# A nanobody against a Microbacterium YciI family protein

The target was a YciI family protein from Microbacterium, and the sequence used may represent a single domain of it. The site took in a helical face rich in alanine, nearby strand residues and the adjoining loops.

Target sequence: MRVALQYKPGTVPAERAAENVERLWAWLDQLRDRPEHVMTIALGDHRRIGRATVDSTPPGDFGFTVVDVDDIEGAVALTQGWPEFEWGGAVDVRPEVTP

The binder was a nanobody (VHH) of 117 residues. Residues were numbered sequentially along each chain, not by an antibody scheme.

Starting sequence: QVQLQESGGGLVQAGGSLRLSCKASGITGRFWITTWYRQAPGKERELVALIYFYGETNTVDSVKGRFTISRDNVQNTVYLEMNNLKPEDTAVYYCNAGRRPDGGDYWGQGTQVTVSS

Folding the sequences together gives this model.
């Protein structure tokens, strides 16, 4: 089954930001080497298209990974060691809705 | 290869404003932090402000409210807008791009900012 891991940033002190990004990259590289890995996309600045007036507040996610696993718990296990947990970040684990 | 070029430094009177630019060129990774540092004579290099690849910013307390970091993705340029400049802001300002797993940090050569009283 395909599952999306959606990465939510924490609040990283400015002086720790470079180290945090290096650890995030290292974690993502290890995930990319796994047989369950399908794709990873890092997301840049957003451009919102819509009718309503909206805040310029970022959407929260800075990237996602799609994995192919036997069950949702297999996807949850792949989130272990994600560096931004210590900064209050999160990973949303969301299965694909199949026809 | 990534190269960084700072510009916009100069001599300004106290209370004045400057905008520094850090233009990136070469092979791009989208996953980095661009950081402005400064170094005054006889002092250690200090972080001033940073911007993440996804647009979030962070600015140190000593310049908060006076300095603003921003990015133009069309021009591949990161700006440091400096307002209400003080003599203690006198330093060489460097930009740094922390990068993807293929290499280390990239540094510009620096731009001098001098604030006269």

All structures were computer models, and all binding effects were predicted from them rather than measured. A script chose each change and applied it to the incumbent, the best design up to that point, with which the candidate was then compared.

## The CDR loops at the helix and strand

The p.Ile33Thr variant was predicted to bind the target worse than the starting design. In the binder's CDR1, Ile33 had rested against target Ala17 and Val21, whereas the threonine candidate could not be placed reliably. Threonine is shorter and carries a hydroxyl, which probably made it a poor partner for these nonpolar side chains. The change was dropped.

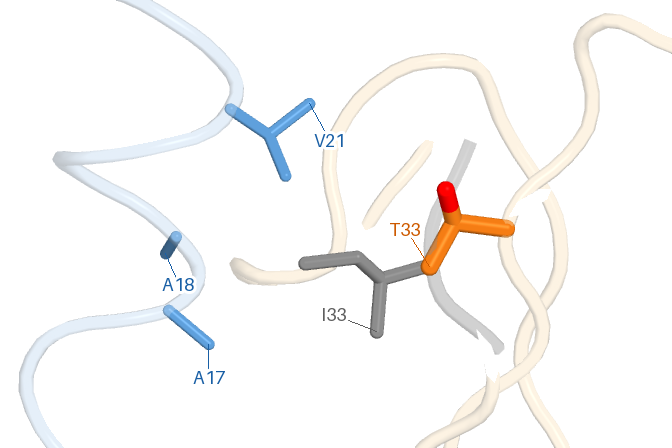
The p.Ile33Thr change, with the old side chain in gray, the new one in orange, and target Ala17, Ala18 and Val21 in blue. Throughout, dashed lines are the polar contacts of just the one model drawn; the text goes by what most predictions agree on, which may be fewer bonds.

With p.Arg100Tyr, computed binding came out about equal to the incumbent's. Arg100 in CDR3 had lain against target Trp25. Tyrosine kept that contact and also reached target Asp29, forming a hydrogen bond, but the binder's Pro101 lost its own contact with Trp25. Gain and loss may have cancelled, and arginine was kept.

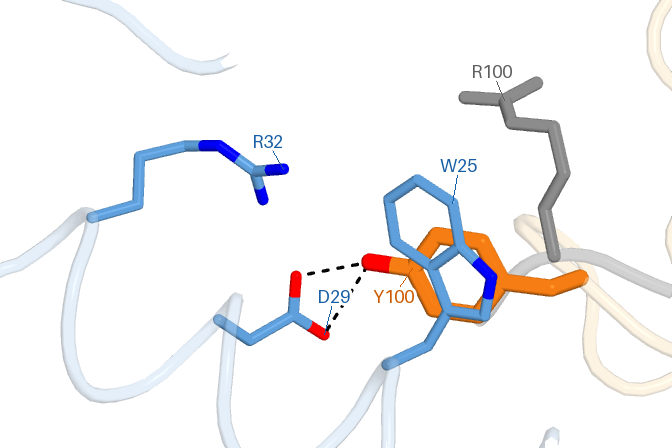
The p.Arg100Tyr change with target Trp25, Asp29 and Arg32.

The predicted verdict on p.Phe53Lys was that binding worsened. The ring of Phe53 in CDR2 had sat against target Ala42, Leu43 and Phe62, and with lysine no dependable binding mode emerged. A flexible, charged side chain was presumably a poor substitute on this hydrophobic patch. Phenylalanine stayed.

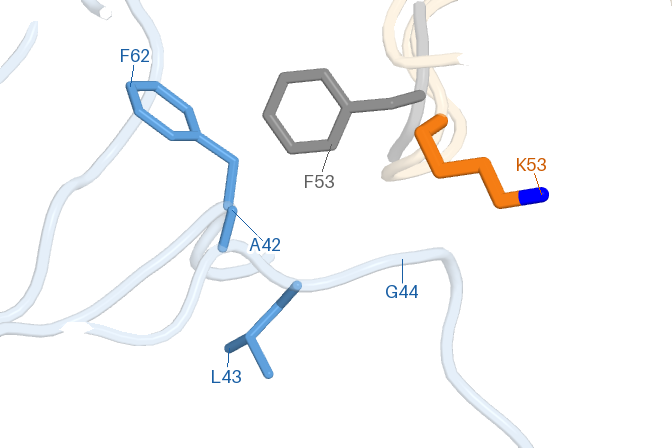
The p.Phe53Lys change with target Ala42, Leu43, Gly44 and Phe62.

The p.Gly98Leu variant was expected to bind the target better. Gly98 in CDR3 had made no consistent contact, while leucine just grazed target Ala18. Extra nonpolar surface beside the helix may have helped, although so light a touch did not fully explain the gain. This candidate became the incumbent.

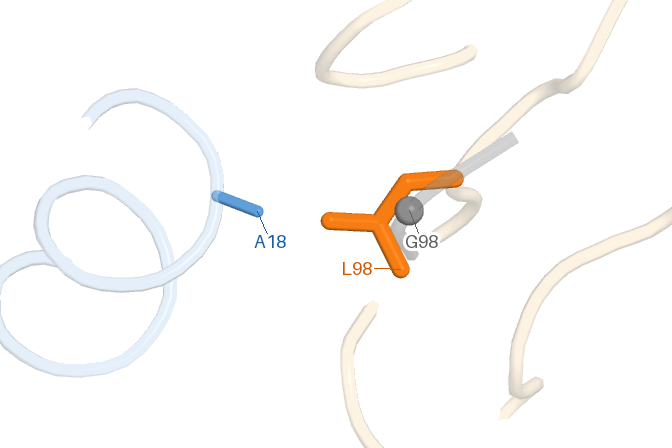
The p.Gly98Leu change beside target Ala18.

## The alanine-rich helical face

With p.Leu50Glu, modelled binding came out far weaker than the incumbent's. Leu50 in CDR2 had covered target Ala14 and Ala17, and the glutamate candidate found no convincing placement. Alanine methyl groups offer a carboxylate nothing in return for the water it sheds, which was a likely source of the penalty. The change was discarded.

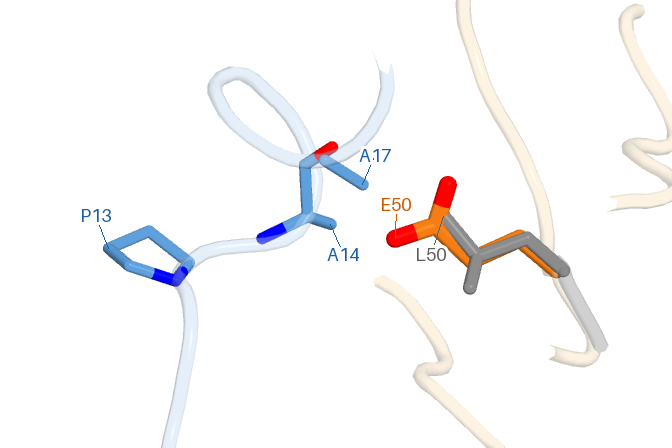
The p.Leu50Glu change with target Pro13, Ala14 and Ala17.

For p.Ile33Leu, the computed verdict was improved binding. Isoleucine at this CDR1 position had contacted target Ala17 and Val21, while leucine contacted Ala17 and Ala18. The two are equally large and similarly hydrophobic, so the gain probably came from shape: leucine branches one carbon farther from the backbone. The new incumbent carried both Leu33 and Leu98.

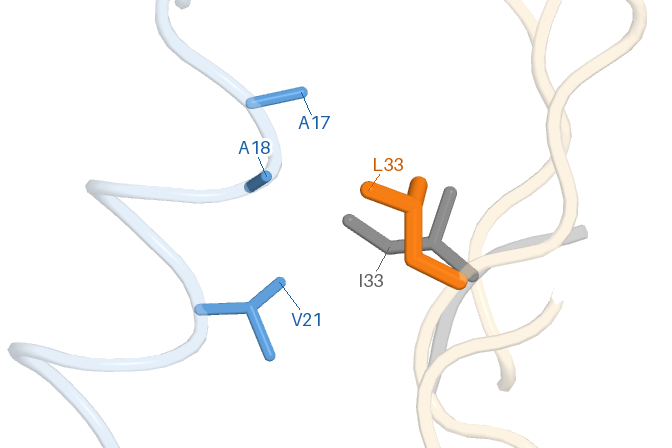
The p.Ile33Leu change with target Ala17, Ala18 and Val21.

The p.Tyr52Asn variant was predicted to bind far worse. In the incumbent, Tyr52 of CDR2 leaned on target Val21, but the asparagine candidate had no trustworthy pose. A short polar amide probably could not replace the broad ring against the helix, and tyrosine was retained.

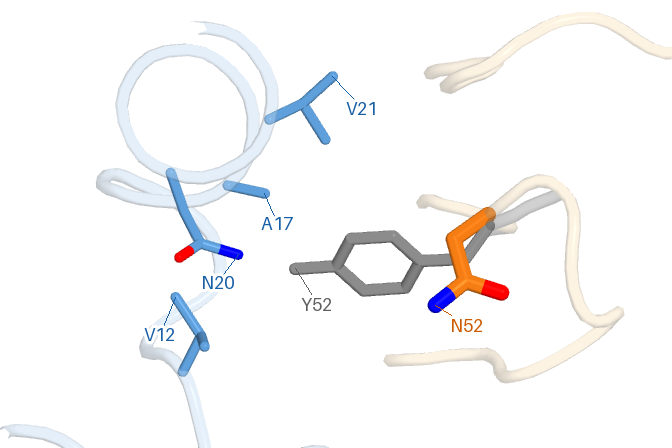
The p.Tyr52Asn variant laid onto the earlier design's pose, with target Val12, Ala17, Asn20 and Val21.

## The CDR2 footprint and the CDR3 edge

With p.Tyr54Met, predicted binding came out weaker than the incumbent's. Methionine at this CDR2 position touched the same target residues as tyrosine, Pro9 and Phe62, but the binder's neighbouring Phe53 lost contact with target Ala42. A flat ring suits both proline and phenylalanine, and it may also have helped hold the loop in place. Tyr54 remained.

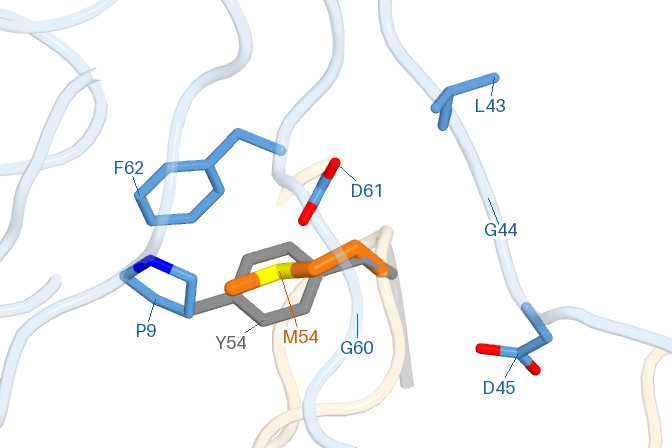
The p.Tyr54Met change with nearby target residues, including Pro9, Leu43 and Phe62.

The modelled verdict for p.Leu50Gly was steady binding. Removing the side chain gave up the contacts with target Ala14 and Ala17. Elsewhere, the binder's framework Leu47 gained a contact with target Glu15, and its Tyr52 formed a hydrogen bond to target Asn20, which may have compensated. Leucine was kept, but this result suggested that the earlier glutamate had done harm beyond simply removing it.

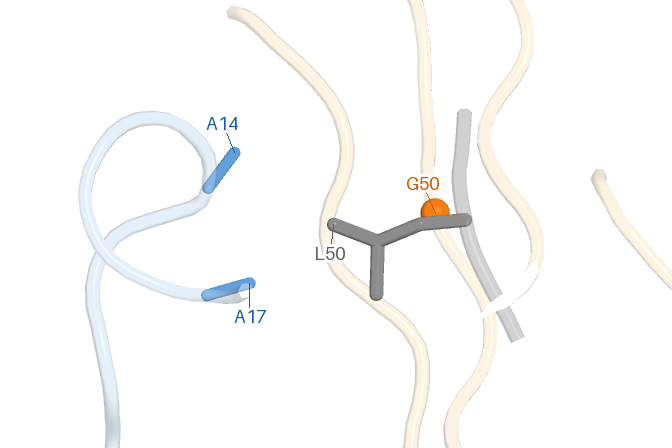
The p.Leu50Gly change with target Ala14 and Ala17.

The p.Arg100Gln variant was expected to bind about as well as the incumbent. By this stage, the binder's Arg100 lay on target Trp25 and formed a salt bridge with Asp29, while also sitting near the positive charge of target Arg32. Glutamine kept only the Trp25 contact. Giving up an attraction and a repulsion together plausibly changed little, and the incumbent stood.

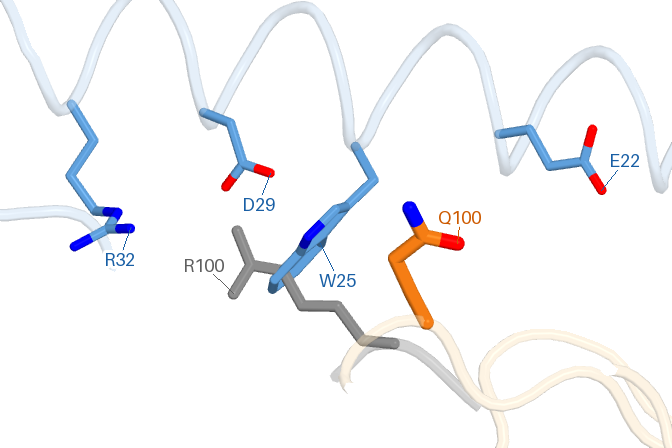
The p.Arg100Gln change with target Glu22, Trp25, Asp29 and Arg32.

## The nonpolar centre of the site

With p.Leu50Glu, now applied to the incumbent carrying Leu33, computed binding came out weaker. This time the candidate could be placed, and glutamate touched target Ala14 but lacked leucine's contact with Ala17. Since glycine had been tolerated with neither contact, a charge against the nonpolar helix was the likelier cause. The change was not kept.

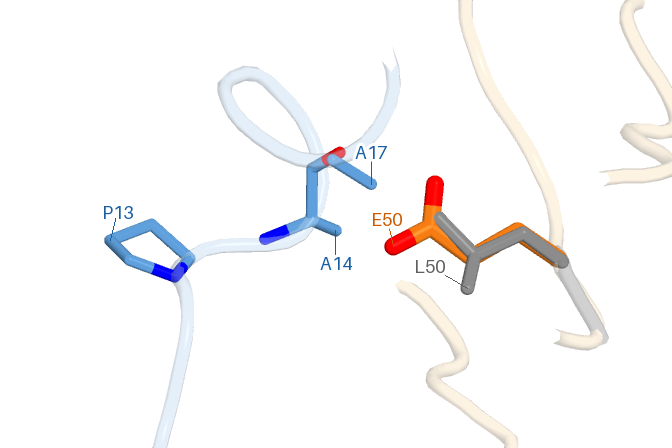
The p.Leu50Glu change with target Pro13, Ala14 and Ala17.

For p.Leu33Met, the predicted verdict was worsened binding. Both side chains lay against target Ala17 and Ala18, so the contacts did not account for the difference. Methionine is unbranched and more flexible, and it may have fitted less snugly or cost more to hold still. Leu33 stayed.

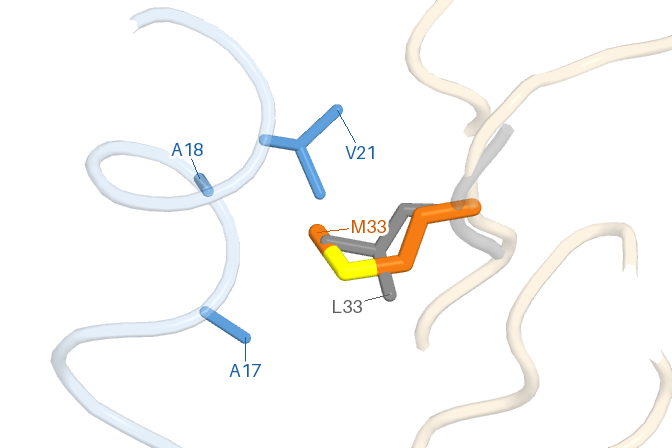
The p.Leu33Met change with target Ala17, Ala18 and Val21.

The p.Tyr52Asp variant bound the target far worse in the predictions. Tyrosine had covered target Val21, and aspartate, like asparagine, left the binder without a credible pose. Because the neutral and charged replacements fared alike, the likely common cause was the exchange of a large ring for a small polar group. The incumbent was unchanged.

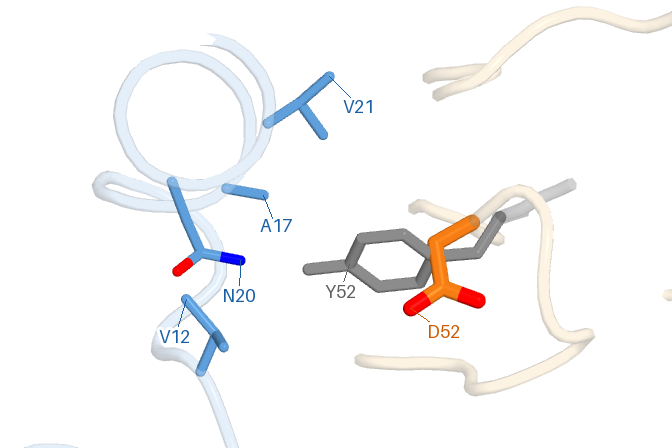
The p.Tyr52Asp change with target Val12, Ala17, Asn20 and Val21.

With p.Tyr54Leu, modelled binding came out far weaker than the incumbent's. Tyr54 had contacted target Pro9 and Phe62, while the leucine candidate could not be positioned with confidence. Together with the methionine result, this suggested that hydrophobicity alone was insufficient and that the ring's reach or flatness mattered. Tyrosine was again retained.

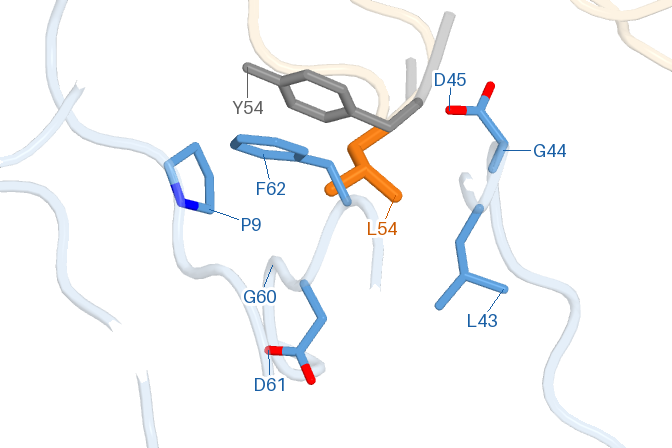
The p.Tyr54Leu change with nearby target residues, including Pro9, Asp45 and Phe62.

## The periphery in CDR1 and CDR2

The computed verdict on p.Arg30Gly was improved binding. Neither arginine nor glycine at this CDR1 position made a lasting contact with the target, so the contacts offered no explanation. Glycine permits backbone angles that other residues disfavor, and an indirect effect on the loop was one possibility. The candidate became the incumbent, adding Gly30 to Leu33 and Leu98.

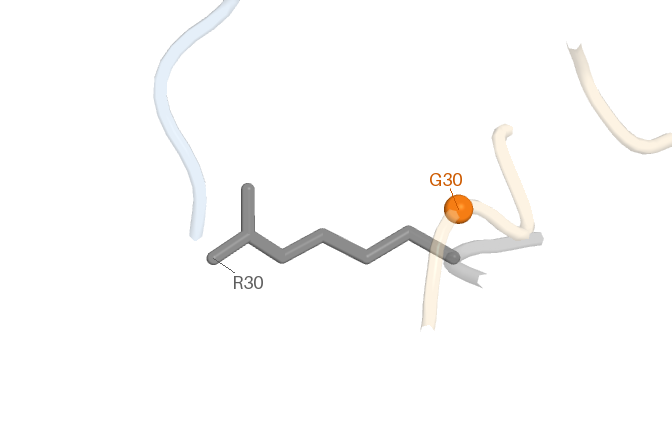
The p.Arg30Gly change, with no target residue close enough to be drawn.

The p.Glu56Leu variant was predicted to bind the target worse. Glu56 in CDR2 had brushed target Pro9 and Gly10, whereas leucine made an equally marginal contact with target Pro59. Such faint contacts explained little, though a position this lightly engaged might suit a water-friendly side chain better than an oily one. Glutamate was kept.

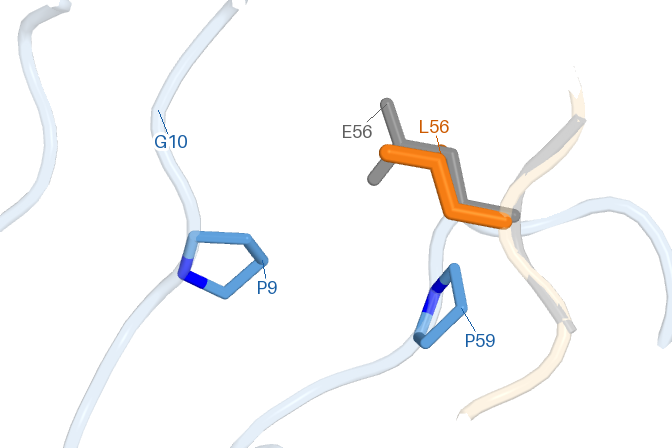
The p.Glu56Leu change with target Pro9, Gly10 and Pro59.

With p.Gly29Ser, expected binding came out about level with the incumbent's. Neither residue at this CDR1 position engaged the target consistently, and the loop apparently had room for a small polar side chain. The change was not carried forward.

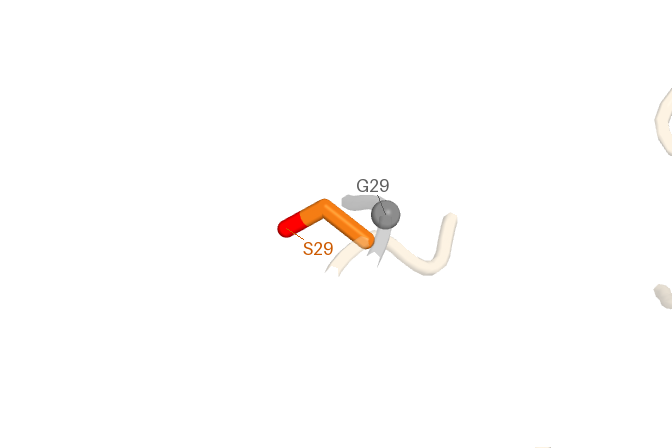
The p.Gly29Ser change, with no target residue close enough to be drawn.

## The resulting complex

The best design overall was p.Arg30Gly/p.Ile33Leu/p.Gly98Leu. It was predicted to bind far better than the starting design, and its interface was modelled with moderate confidence.

Final sequence: QVQLQESGGGLVQAGGSLRLSCKASGITGGFWLTTWYRQAPGKERELVALIYFYGETNTVDSVKGRFTISRDNVQNTVYLEMNNLKPEDTAVYYCNALRRPDGGDYWGQGTQVTVSS

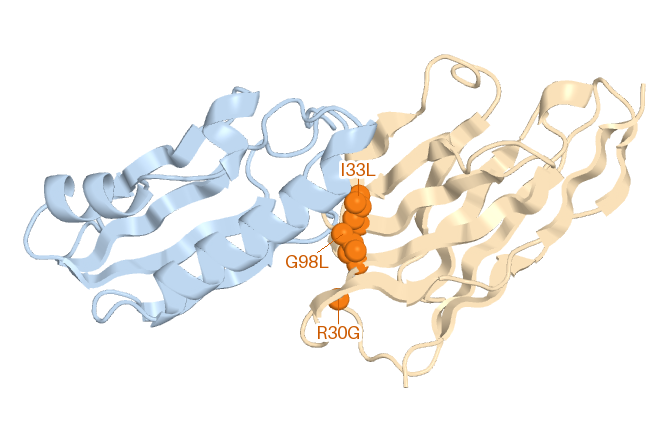
The whole final complex, with the target in pale blue, the binder in pale orange and the side chains that differ from the start as orange spheres.

In this model, the binder's Leu98 lay against target Ala18, Val21 and Trp25, a fuller engagement than when it was introduced. The binder's Leu33 covered target Ala17, Ala18 and Val21, and its Trp32 spanned Val21, Trp25, Leu28 and Ala42.

## What the target favored

The predictions favored aromatic side chains in the binder's CDR2: Tyr52 on target Val21, Phe53 on Ala42, Leu43 and Phe62, and Tyr54 on Pro9 and Phe62. Every replacement tried there did worse, though none was itself aromatic. Against the helix, they favored leucine at binder positions 33 and 98. Shape seemed to matter at 33, where leucine outperformed both isoleucine and methionine.

Other positions were more permissive. Binder position 50 accepted leucine or glycine, and position 100 accepted arginine, tyrosine or glutamine, all of which touched target Trp25. Away from the contacts, glycine was preferred to arginine at 30, for unclear reasons.

Target Asp45 provided a polar anchor in both the starting and final models, through a salt bridge with framework Arg71 and hydrogen bonds with framework Asn73 and the Gly55 backbone. These binder residues were never varied, nor were Trp32 or the two resting on target Ala14, Leu47 and Asn58, so their importance remained untested.

The predictions argued against polar or charged groups facing the nonpolar surface (threonine at 33, glutamate at 50, asparagine or aspartate at 52 and lysine at 53), against methionine or leucine in place of the ring at 54, and against leucine at the marginal position 56.